The target is a MarR family transcriptional regulator from the Rhizobium/Agrobacterium group.

Target sequence: MHRNPNDPKAVFGGAIVVFARRWRMFIDEKLAESGLTDASWTPLIYLHRLGDGLLQKELAAASGLDESSLVRLIDILSQRGLLERRIDPDDRRARRLYLTDDGRQTAAAIRLQLVALENELLADFSDGDVAAVLGICEGVEAKIEKAKSEIKARG

Starting minibinder sequence: PKSAVLRRLLARARRILRRHDRGEDGDPDEALASARRAYDAFFVAMVYDDDVDDDDREVARRIIRLLA

The two are predicted to dock like this:
């Protein structure tokens, strides 16, 4: 395998990983400055935008988190009074998740902050440039999903 | 009004659900992968669009139940 560091495609994968890490770090730092801190905010955004009453497994699927990691975050959010678990009336072993009034207010504030921060970060770039980047990401993701399907079919 | 991006992604998500409801998915693994991609894109657009309504949320929730 030969790498040419001047070829954009040769460095693309590494660059995207570093970029995604730096993007997330910036958002976390800005939320911390506003008092909207800690890693547990992700489940709040998902539940806020999707609506109350999701099962834990559904929120895990929606957010891409494994269930054990999600349980820890849900415990933190519950202790802070931002969400609560309710027993599913149709399956007593299942828990459905609900935002409290404080949780809804916190999630709304986080969402507004995220929108404002990302608008600022992208302000100097055209819609065409941003759309082109998104198009590349979508195309590559489709190839990744096809490759994963082919691996499963062999195995 | 909803952005053109959100409208397009919503239409794609609704088409996936209609095919599933009709039993027209074809290969189950490919159907789930396609549903995952459609949901991820649709959810990202939902976070940033002020005009998301309850029907949009229900479309997203229905796909999540397929993925869960």
């Amino acid at each position: 395998m030969h790498r040419n560091p001047n070829d954009p495609k040769a460095v693309f994968g590494g660059a995207i990983v570093v970029f995604a890490r730096r993007w997330r770090m910036f958002i976390d730092e800005k939320l911390a400055e506003s008092g909207l801190t800690d890693a547990s905010w992700t489940p709040l955004i998902y539940l806020h935008r999707l609506g109350d009453g999701l099962l834990q497994k559904e929120l895990a699927a929606a957010s891409g988190l494994d269930e054990s990691s999600l349980v820890r975050l849900i415990d933190i959010l519950s202790q802070r009074g931002l969400l609560e678990r309710r027993i599913d009336p149709d399956d007593r072993r299942a828990r459905r998740l609900y935002l409290t009034d404080d949780g809804r207010q916190t999630a709304a504030a986080i969402r507004l902050q995220l929108v404002a921060l990302e608008n600022e970060l992208l302000a100097d770039f055209s819609d065409g440039d941003v759309a082109a980047v998104l198009g590349i990401c979508e195309g590559v993701e489709a190839k990744i999903e096809k490759a994963k399907s082919e691996i499963k079919a062999r195995g | 009004p909803k952005s053109a991006v959100l409208r397009r992604l919503l239409a794609r998500a609704r088409r996936i659900l209609r095919r599933h409801d009709r039993g027209e998915d074809g290969d189950p693994d490919e159907a789930l992968a396609s549903a995952r991609r459609a949901y991820d894109a649709f959810f990202v657009a939902m976070v940033y669009d002020d005009d998301v309504d309850d029907d949009d949320r229900e479309v997203a929730r229905r796909i999540i139940r397929l993925l869960a």

All structures and binding effects described here are computed, not measured.

## Mutant 1: Y39D/F43L

In the Y39D/F43L variant, predicted recognition of the target is far poorer than in the starting sequence, which remains the working design. On binder helix 2, Y39 originally rests on target A62 and hydrogen-bonds to its backbone, while F43 lies against target Y46, R49 and L50. The mutant has no reliable bound model, but replacing two aromatic rings with a carboxylate and a smaller aliphatic group probably suits this largely nonpolar patch poorly.

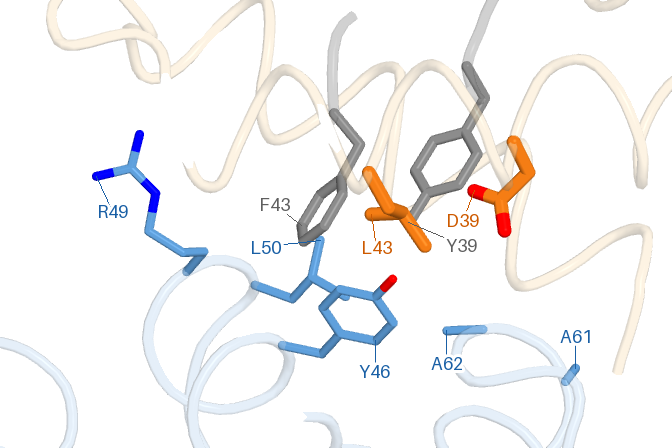
Y39D and F43L near target Y46, R49, L50 and A62, with old side chains in gray, new ones in orange and target residues in blue. These views use one predicted model apiece and draw its polar contacts as dashes; the text follows the consensus of the predictions, so the two can differ.

## Mutant 2: R36Y/R61Q

With R36Y/R61Q, modelled recognition is much weaker. In the working design both arginines hydrogen-bond to the target backbone, R36 from helix 2 to A61 and R61 from helix 3 to L50. Binder R61 also leans on target L54. The mutant cannot be placed with confidence, possibly because the replacements lack arginine's long, flexible reach toward backbone carbonyls.

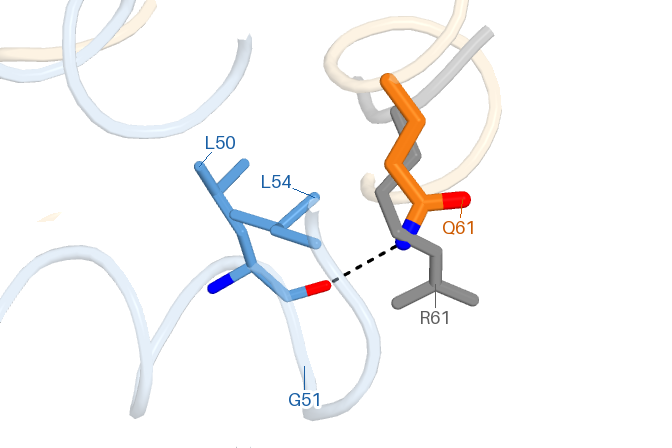
R61Q beside target L50, G51 and L54.

## Mutant 3: F43W/R57Y/A60K

For F43W/R57Y/A60K, predicted binding deteriorates sharply relative to the working design. All three binder positions adjoin target L50: F43 and R57 press against it and target R49, while A60 only grazes it. No dependable pose emerges. Bulkier rings and a new lysine may crowd this shared site.

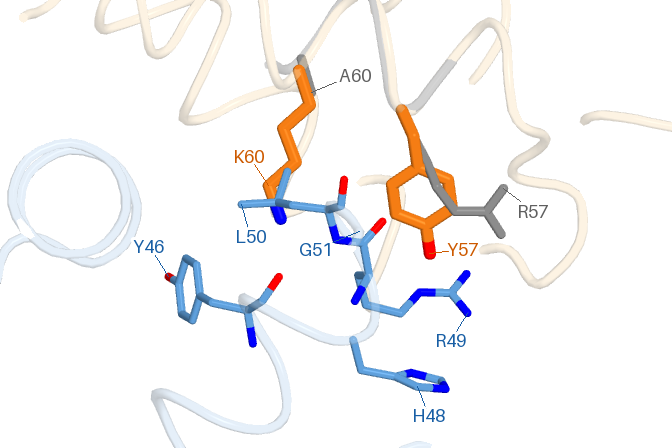
R57Y and A60K near target Y46, R49 and L50, with the mutant superimposed on the earlier design's pose.

## Mutant 4: D29E/Y48F/I64R

The D29E/Y48F/I64R mutations severely compromise predicted affinity. Beforehand, binder D29 forms a salt bridge with target K152, Y48 contacts target V115 and hydrogen-bonds to target E118, and I64 sits among target L50, E58 and A62. Glutamate preserves the charge at position 29, but phenylalanine lacks the hydrogen-bonding hydroxyl, and arginine brings length and charge to a partly nonpolar site. Either of the latter changes could matter, though the bound geometry is too uncertain to tell.

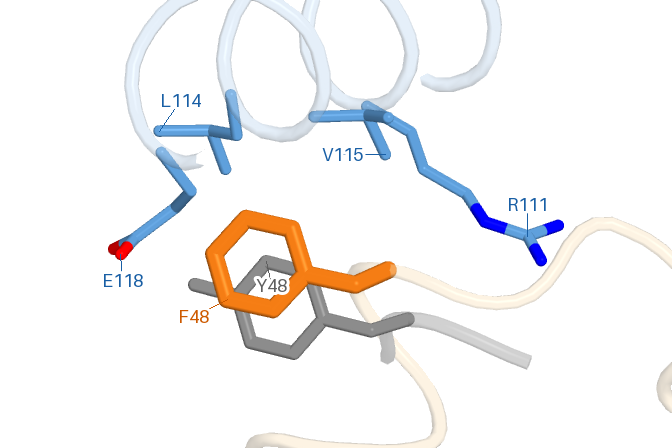
Y48F with target R111, L114, V115 and E118.

## Mutant 5: D40E/R65K/L67M

In the D40E/R65K/L67M variant, computed recognition is poorer than in the working design. Binder K65 still touches target E58 but lacks the salt bridge that R65 makes. M67 settles on target A61, which L67 only brushes, and position 40 makes no lasting contact in either form. Elsewhere, binder Y39 reaches target Y46, and R36 loses its hydrogen bond to the target A61 backbone. The added packing apparently fails to repay the lost polar interactions.

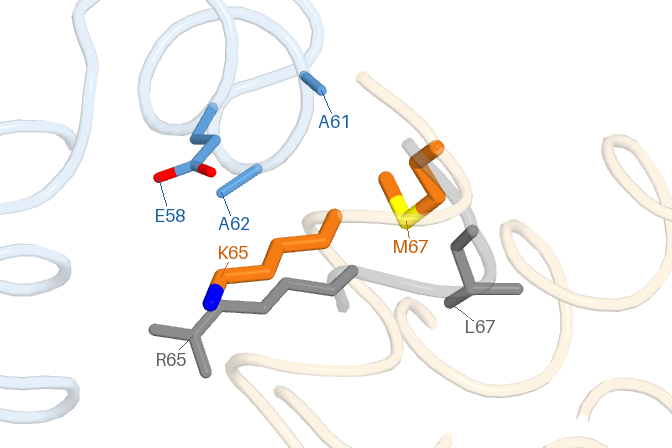
R65K and L67M alongside target E58, A61 and A62.

## Mutant 6: Y39S/M46Y/V47G

With Y39S/M46Y/V47G, recognition is predicted to be poorer. Binder S39 scarcely reaches target A62, and the backbone hydrogen bonds from positions 46 and 47 to target R49 and R111 disappear. The binder's new Y46 meets target R49, L114 and E118 and takes over the hydrogen bond to E118, while binder Y48 lets go of target V115 and E118. One tyrosine thus seems to displace another. A new salt bridge from binder D49 to target R111 does not appear to offset the losses.

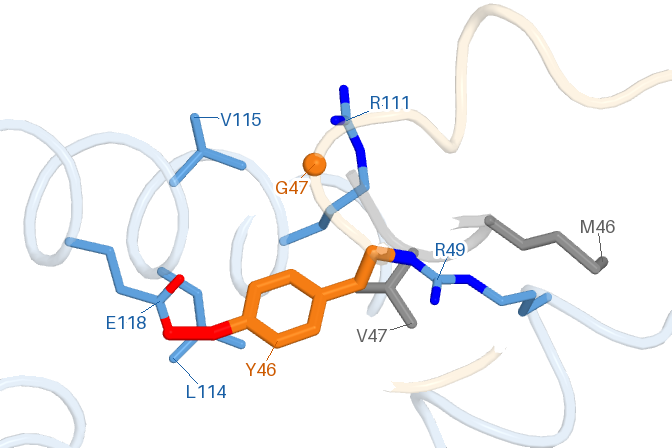
M46Y and V47G near target R49, R111, L114 and E118, with the old binder superimposed on the new pose.

## Mutant 7: A33V/R57Q

For A33V/R57Q, modelled binding deteriorates relative to the working design. Binder V33 reaches target E145, whereas alanine has no stable contact. Q57 keeps the arginine's packing against target R49 and L50 and adds a hydrogen bond to the R49 backbone. These contacts do not explain the decline.

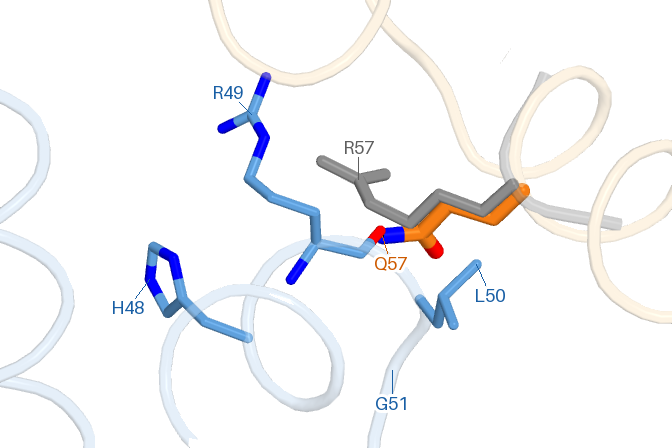
R57Q next to target H48, R49, L50 and G51.

## Mutant 8: V47Y/D50W/V52D

The V47Y/D50W/V52D mutations greatly reduce expected affinity. The working design holds target R111 through the backbone of V47 and a salt bridge from loop residue D50, while V52 lightly touches target R49. The mutant yields no trustworthy complex. Tryptophan cannot replace the salt bridge, and two large rings may obstruct the close approach of the binder backbone.

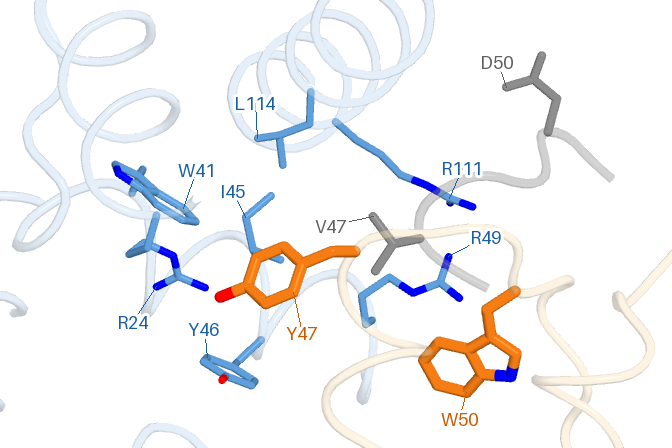
V47Y and D50W among target residues including W41, I45, R49 and R111.

## Mutant 9: Y39F/A68V

In the Y39F/A68V variant, predicted recognition is improved over the working design. Binder F39 gives up the hydrogen bond to target A62 but still lies against that residue and now reaches target L50. The terminal V68 contacts target K57 and E58, as alanine does. Binder R36 gains a hydrogen bond to the target A62 backbone and F43 extends to target I45, although R57 stops packing against target R49.

A closer nonpolar fit is a plausible cause, but neither mutation is tested alone. Both are carried forward in the new working design.

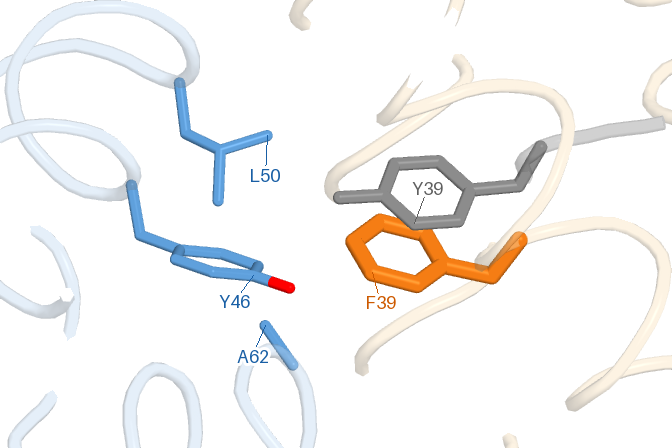
Y39F with target Y46, L50 and A62.

## Mutant 10: R8Y/A60I/I64K

With R8Y/A60I/I64K, computed recognition is far poorer. In the working design, R8 on helix 1 has no persistent target contact, A60 skims target L50, and I64 fits against target L50, E58 and A62. The mutant's placement is unresolved. As in mutant 4, a long cationic residue at position 64 may be unsuitable despite the nearby glutamate, though added bulk at position 60 could also be responsible.

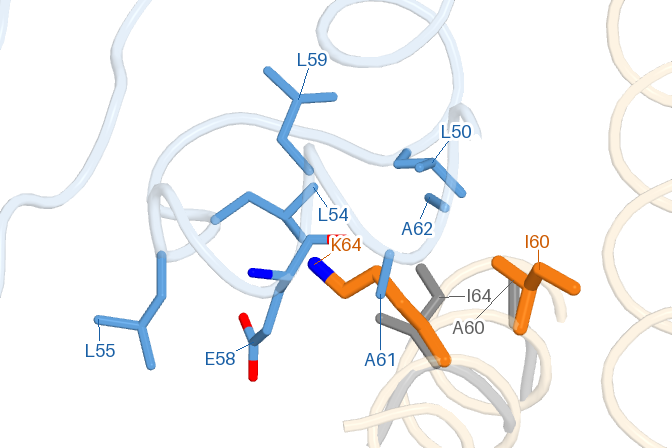
A60I and I64K near target L50, L54, E58 and A62, with the mutant superimposed on the earlier design's pose.

## Mutant 11: R37A/F43W/R61K

For R37A/F43W/R61K, predicted binding falls below that of the working design. Binder W43 retains the phenylalanine's contacts with target I45, Y46, R49 and L50 and adds a hydrogen bond to Y46. However, A37 loses the salt bridge that R37 makes with target E145, and K61 stays against target L54 without bonding to the L50 backbone. These polar losses may outweigh any contribution from the larger ring.

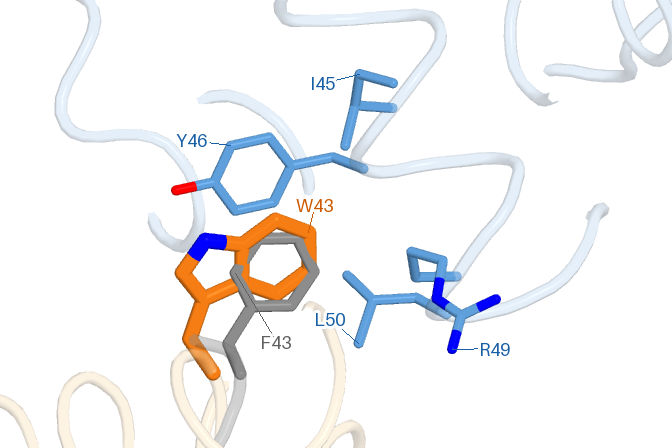
F43W with target I45, Y46, R49 and L50.

## Mutant 12: R36Y/Y48H

The R36Y/Y48H mutations strongly compromise modelled affinity. They remove the arginine that bonds to the backbone of target A61 and A62, along with the tyrosine that engages target V115 and E118. No reliable binding mode is found. Histidine may be too short to stand in for Y48, so two separate parts of the interface could be weakened at once.

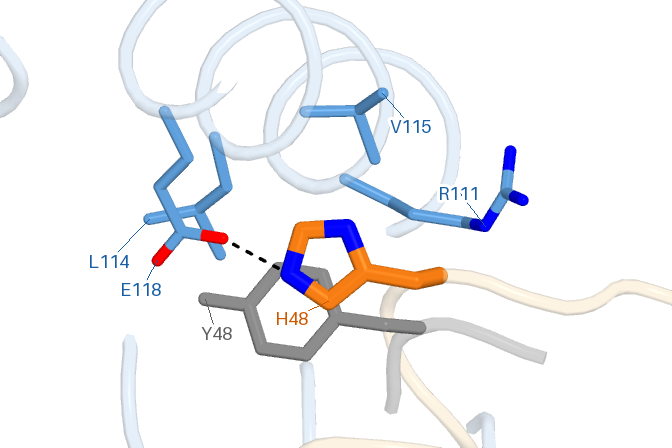
Y48H beside target R111, L114, V115 and E118.

## Mutant 13: V47S/D50S

In the V47S/D50S variant, predicted recognition is far poorer than in the working design. Binder S47 preserves the main-chain hydrogen bond to target R111, and V52 now rests on target R49, but S50 loses the salt bridge to R111 and finds no other partner. The missing charge pair is the most visible explanation, although reduced hydrophobicity at position 47 may contribute.

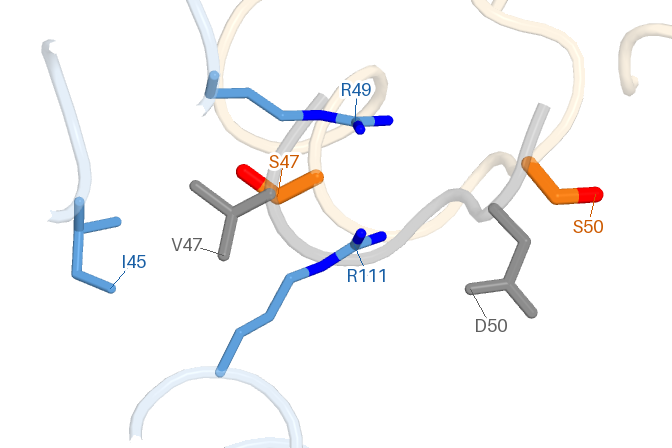
V47S and D50S near target I45, R49 and R111.

## Mutant 14: F43L/Y48R/L67Y

With F43L/Y48R/L67Y, recognition is expected to be weaker. Binder L43 keeps target Y46 and L50 and gains A62, but no longer reaches I45 or R49. R48 retains contact with target V115, forms a salt bridge with E118 and bonds through its backbone to R111, while binder Y67 lies on target A61. Nearby, binder R36 and I64 lose target A62, and F39 loses target L50. Disrupted packing around binder positions 39 and 43 may cost more than the new contacts provide.

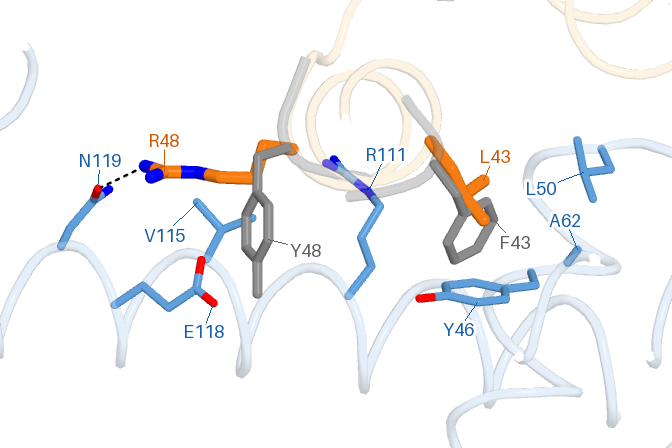
F43L and Y48R with target Y46, L50, A62, R111, V115 and E118.

## Mutant 15: R37L/F39Y

For R37L/F39Y, computed binding deteriorates relative to the working design. Binder L37 exchanges the salt bridge with target E145 for packing against target E141. Restoring Y39 recovers its hydrogen bond to the target A62 backbone, but its contact with target L50 and the bond from binder R36 to A62 both vanish. This mirrors mutant 9 and suggests that the hydroxyl competes with R36 for the same carbonyl, though R37L may share in the decline.

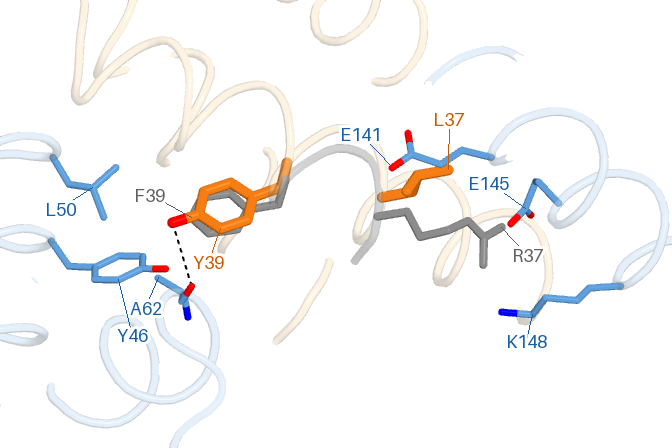
R37L and F39Y with target Y46, L50, A62, E141 and E145.

## Mutant 16: R37W/A60F/L67E

The R37W/A60F/L67E mutations sharply lower predicted affinity. Tryptophan cannot reproduce the salt bridge from binder R37 to target E145. Binder A60 and L67, previously in only glancing contact with target L50 and A61, become bulky and charged, respectively. With no credible pose the cause is uncertain, but crowding at position 60 would agree with mutants 3 and 10.

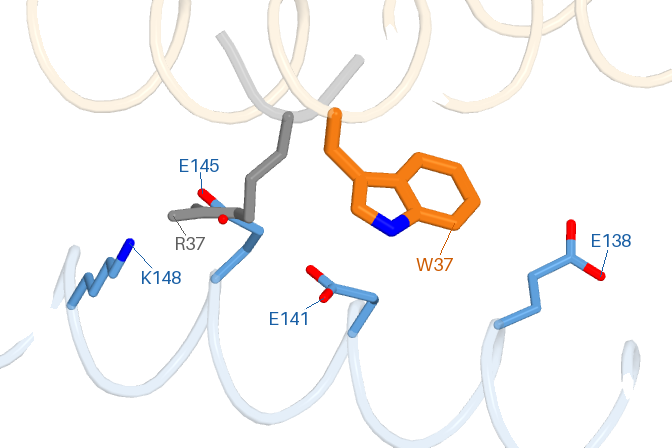
R37W near target E138, E141, E145 and K148.

## Mutant 17: V47D/V52D

In the V47D/V52D variant, modelled recognition is much poorer than in the working design. Binder V47 bonds through its backbone to target R111 and V52 grazes target R49, yet neither aspartate forms a lasting contact. Binder Y48 also loses target E118, and F43 loses target I45, while E30 picks up target S149. Extra negative charge around an already acidic loop may shift this end of the binder out of position.

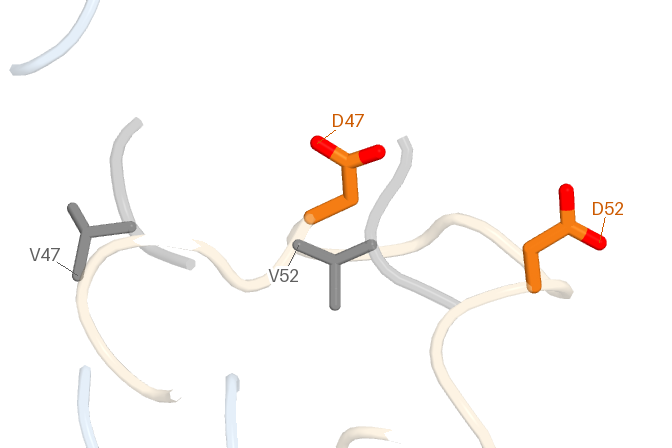
V47D and V52D, with the old binder superimposed on the new pose and no target residue near enough to draw.

## Mutant 18: V59T/I63L/I64V

With V59T/I63L/I64V, predicted recognition is better, and all three helix 3 mutations enter the working design. Binder V64 keeps the isoleucine's contacts with target E58 and A62 but releases L50. Positions 59 and 63 have no consistent target contact before or after. Binder R57 trades a hydrogen bond to the target R49 backbone for packing against that residue. The contacts offer no clear explanation, although helix 3 may seat differently.

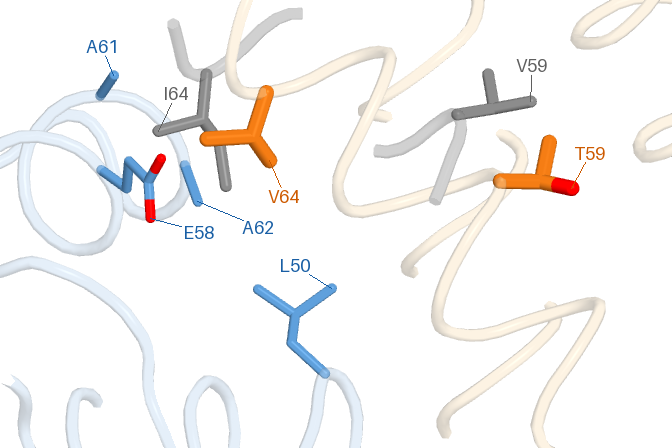
V59T and I64V with target L50, E58, A61 and A62.

## The final design

The best design overall is mutant 18, which carries Y39F/V59T/I63L/I64V/A68V relative to the start. It is predicted to bind far better than the starting design, and its interface is modelled with confidence.

Final sequence: PKSAVLRRLLARARRILRRHDRGEDGDPDEALASARRAFDAFFVAMVYDDDVDDDDRETARRLVRLLV

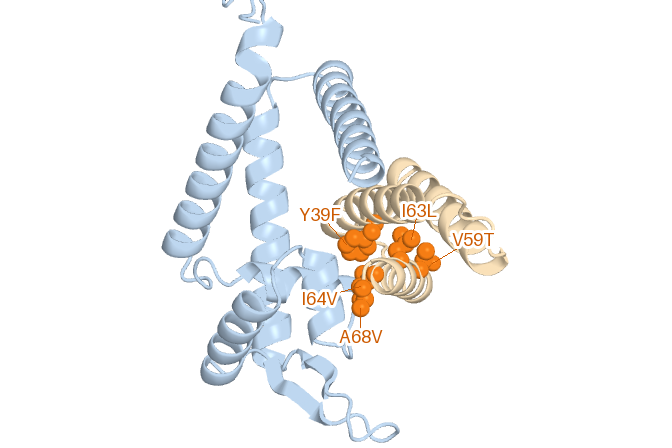
The final complex, with the target in pale blue, the binder in pale orange and side chains that differ from the start as orange spheres.

## What the target wants from a binder

The predictions favor a nonpolar center, with binder F39 and F43 together covering target I45, Y46, R49, L50 and A62. Beside it, they favor compact aliphatic residues, with V64 against target E58 and A62 and V68 against target K57 and E58. Because every mutant combines changes, these single-position preferences are inferences.

Around that center, the favored binder uses R36 and R61 to hydrogen-bond to the target backbone, R57 to lie against target R49 and L50, and R65 to pair with target E58. At the end of helix 2 and in the following loop, it keeps Y48 for target V115 and E118, an acidic D50 for target R111, and the backbone of M46, V47 and D49 within reach of target R49 and R111. The final model also pairs binder R12 with target E138 and places A33 against target E145.

The predictions disfavor enlarging binder A60, placing long cationic residues at 64 or small polar ones at 39, replacing R36 or R61, removing the charge at 50, and exchanging the valines at 47 and 52 for aspartate. Several mutants gain hydrogen bonds or salt bridges and still lose predicted affinity, so the predictions favor preserving the existing packing and polar anchors over adding contacts at their expense.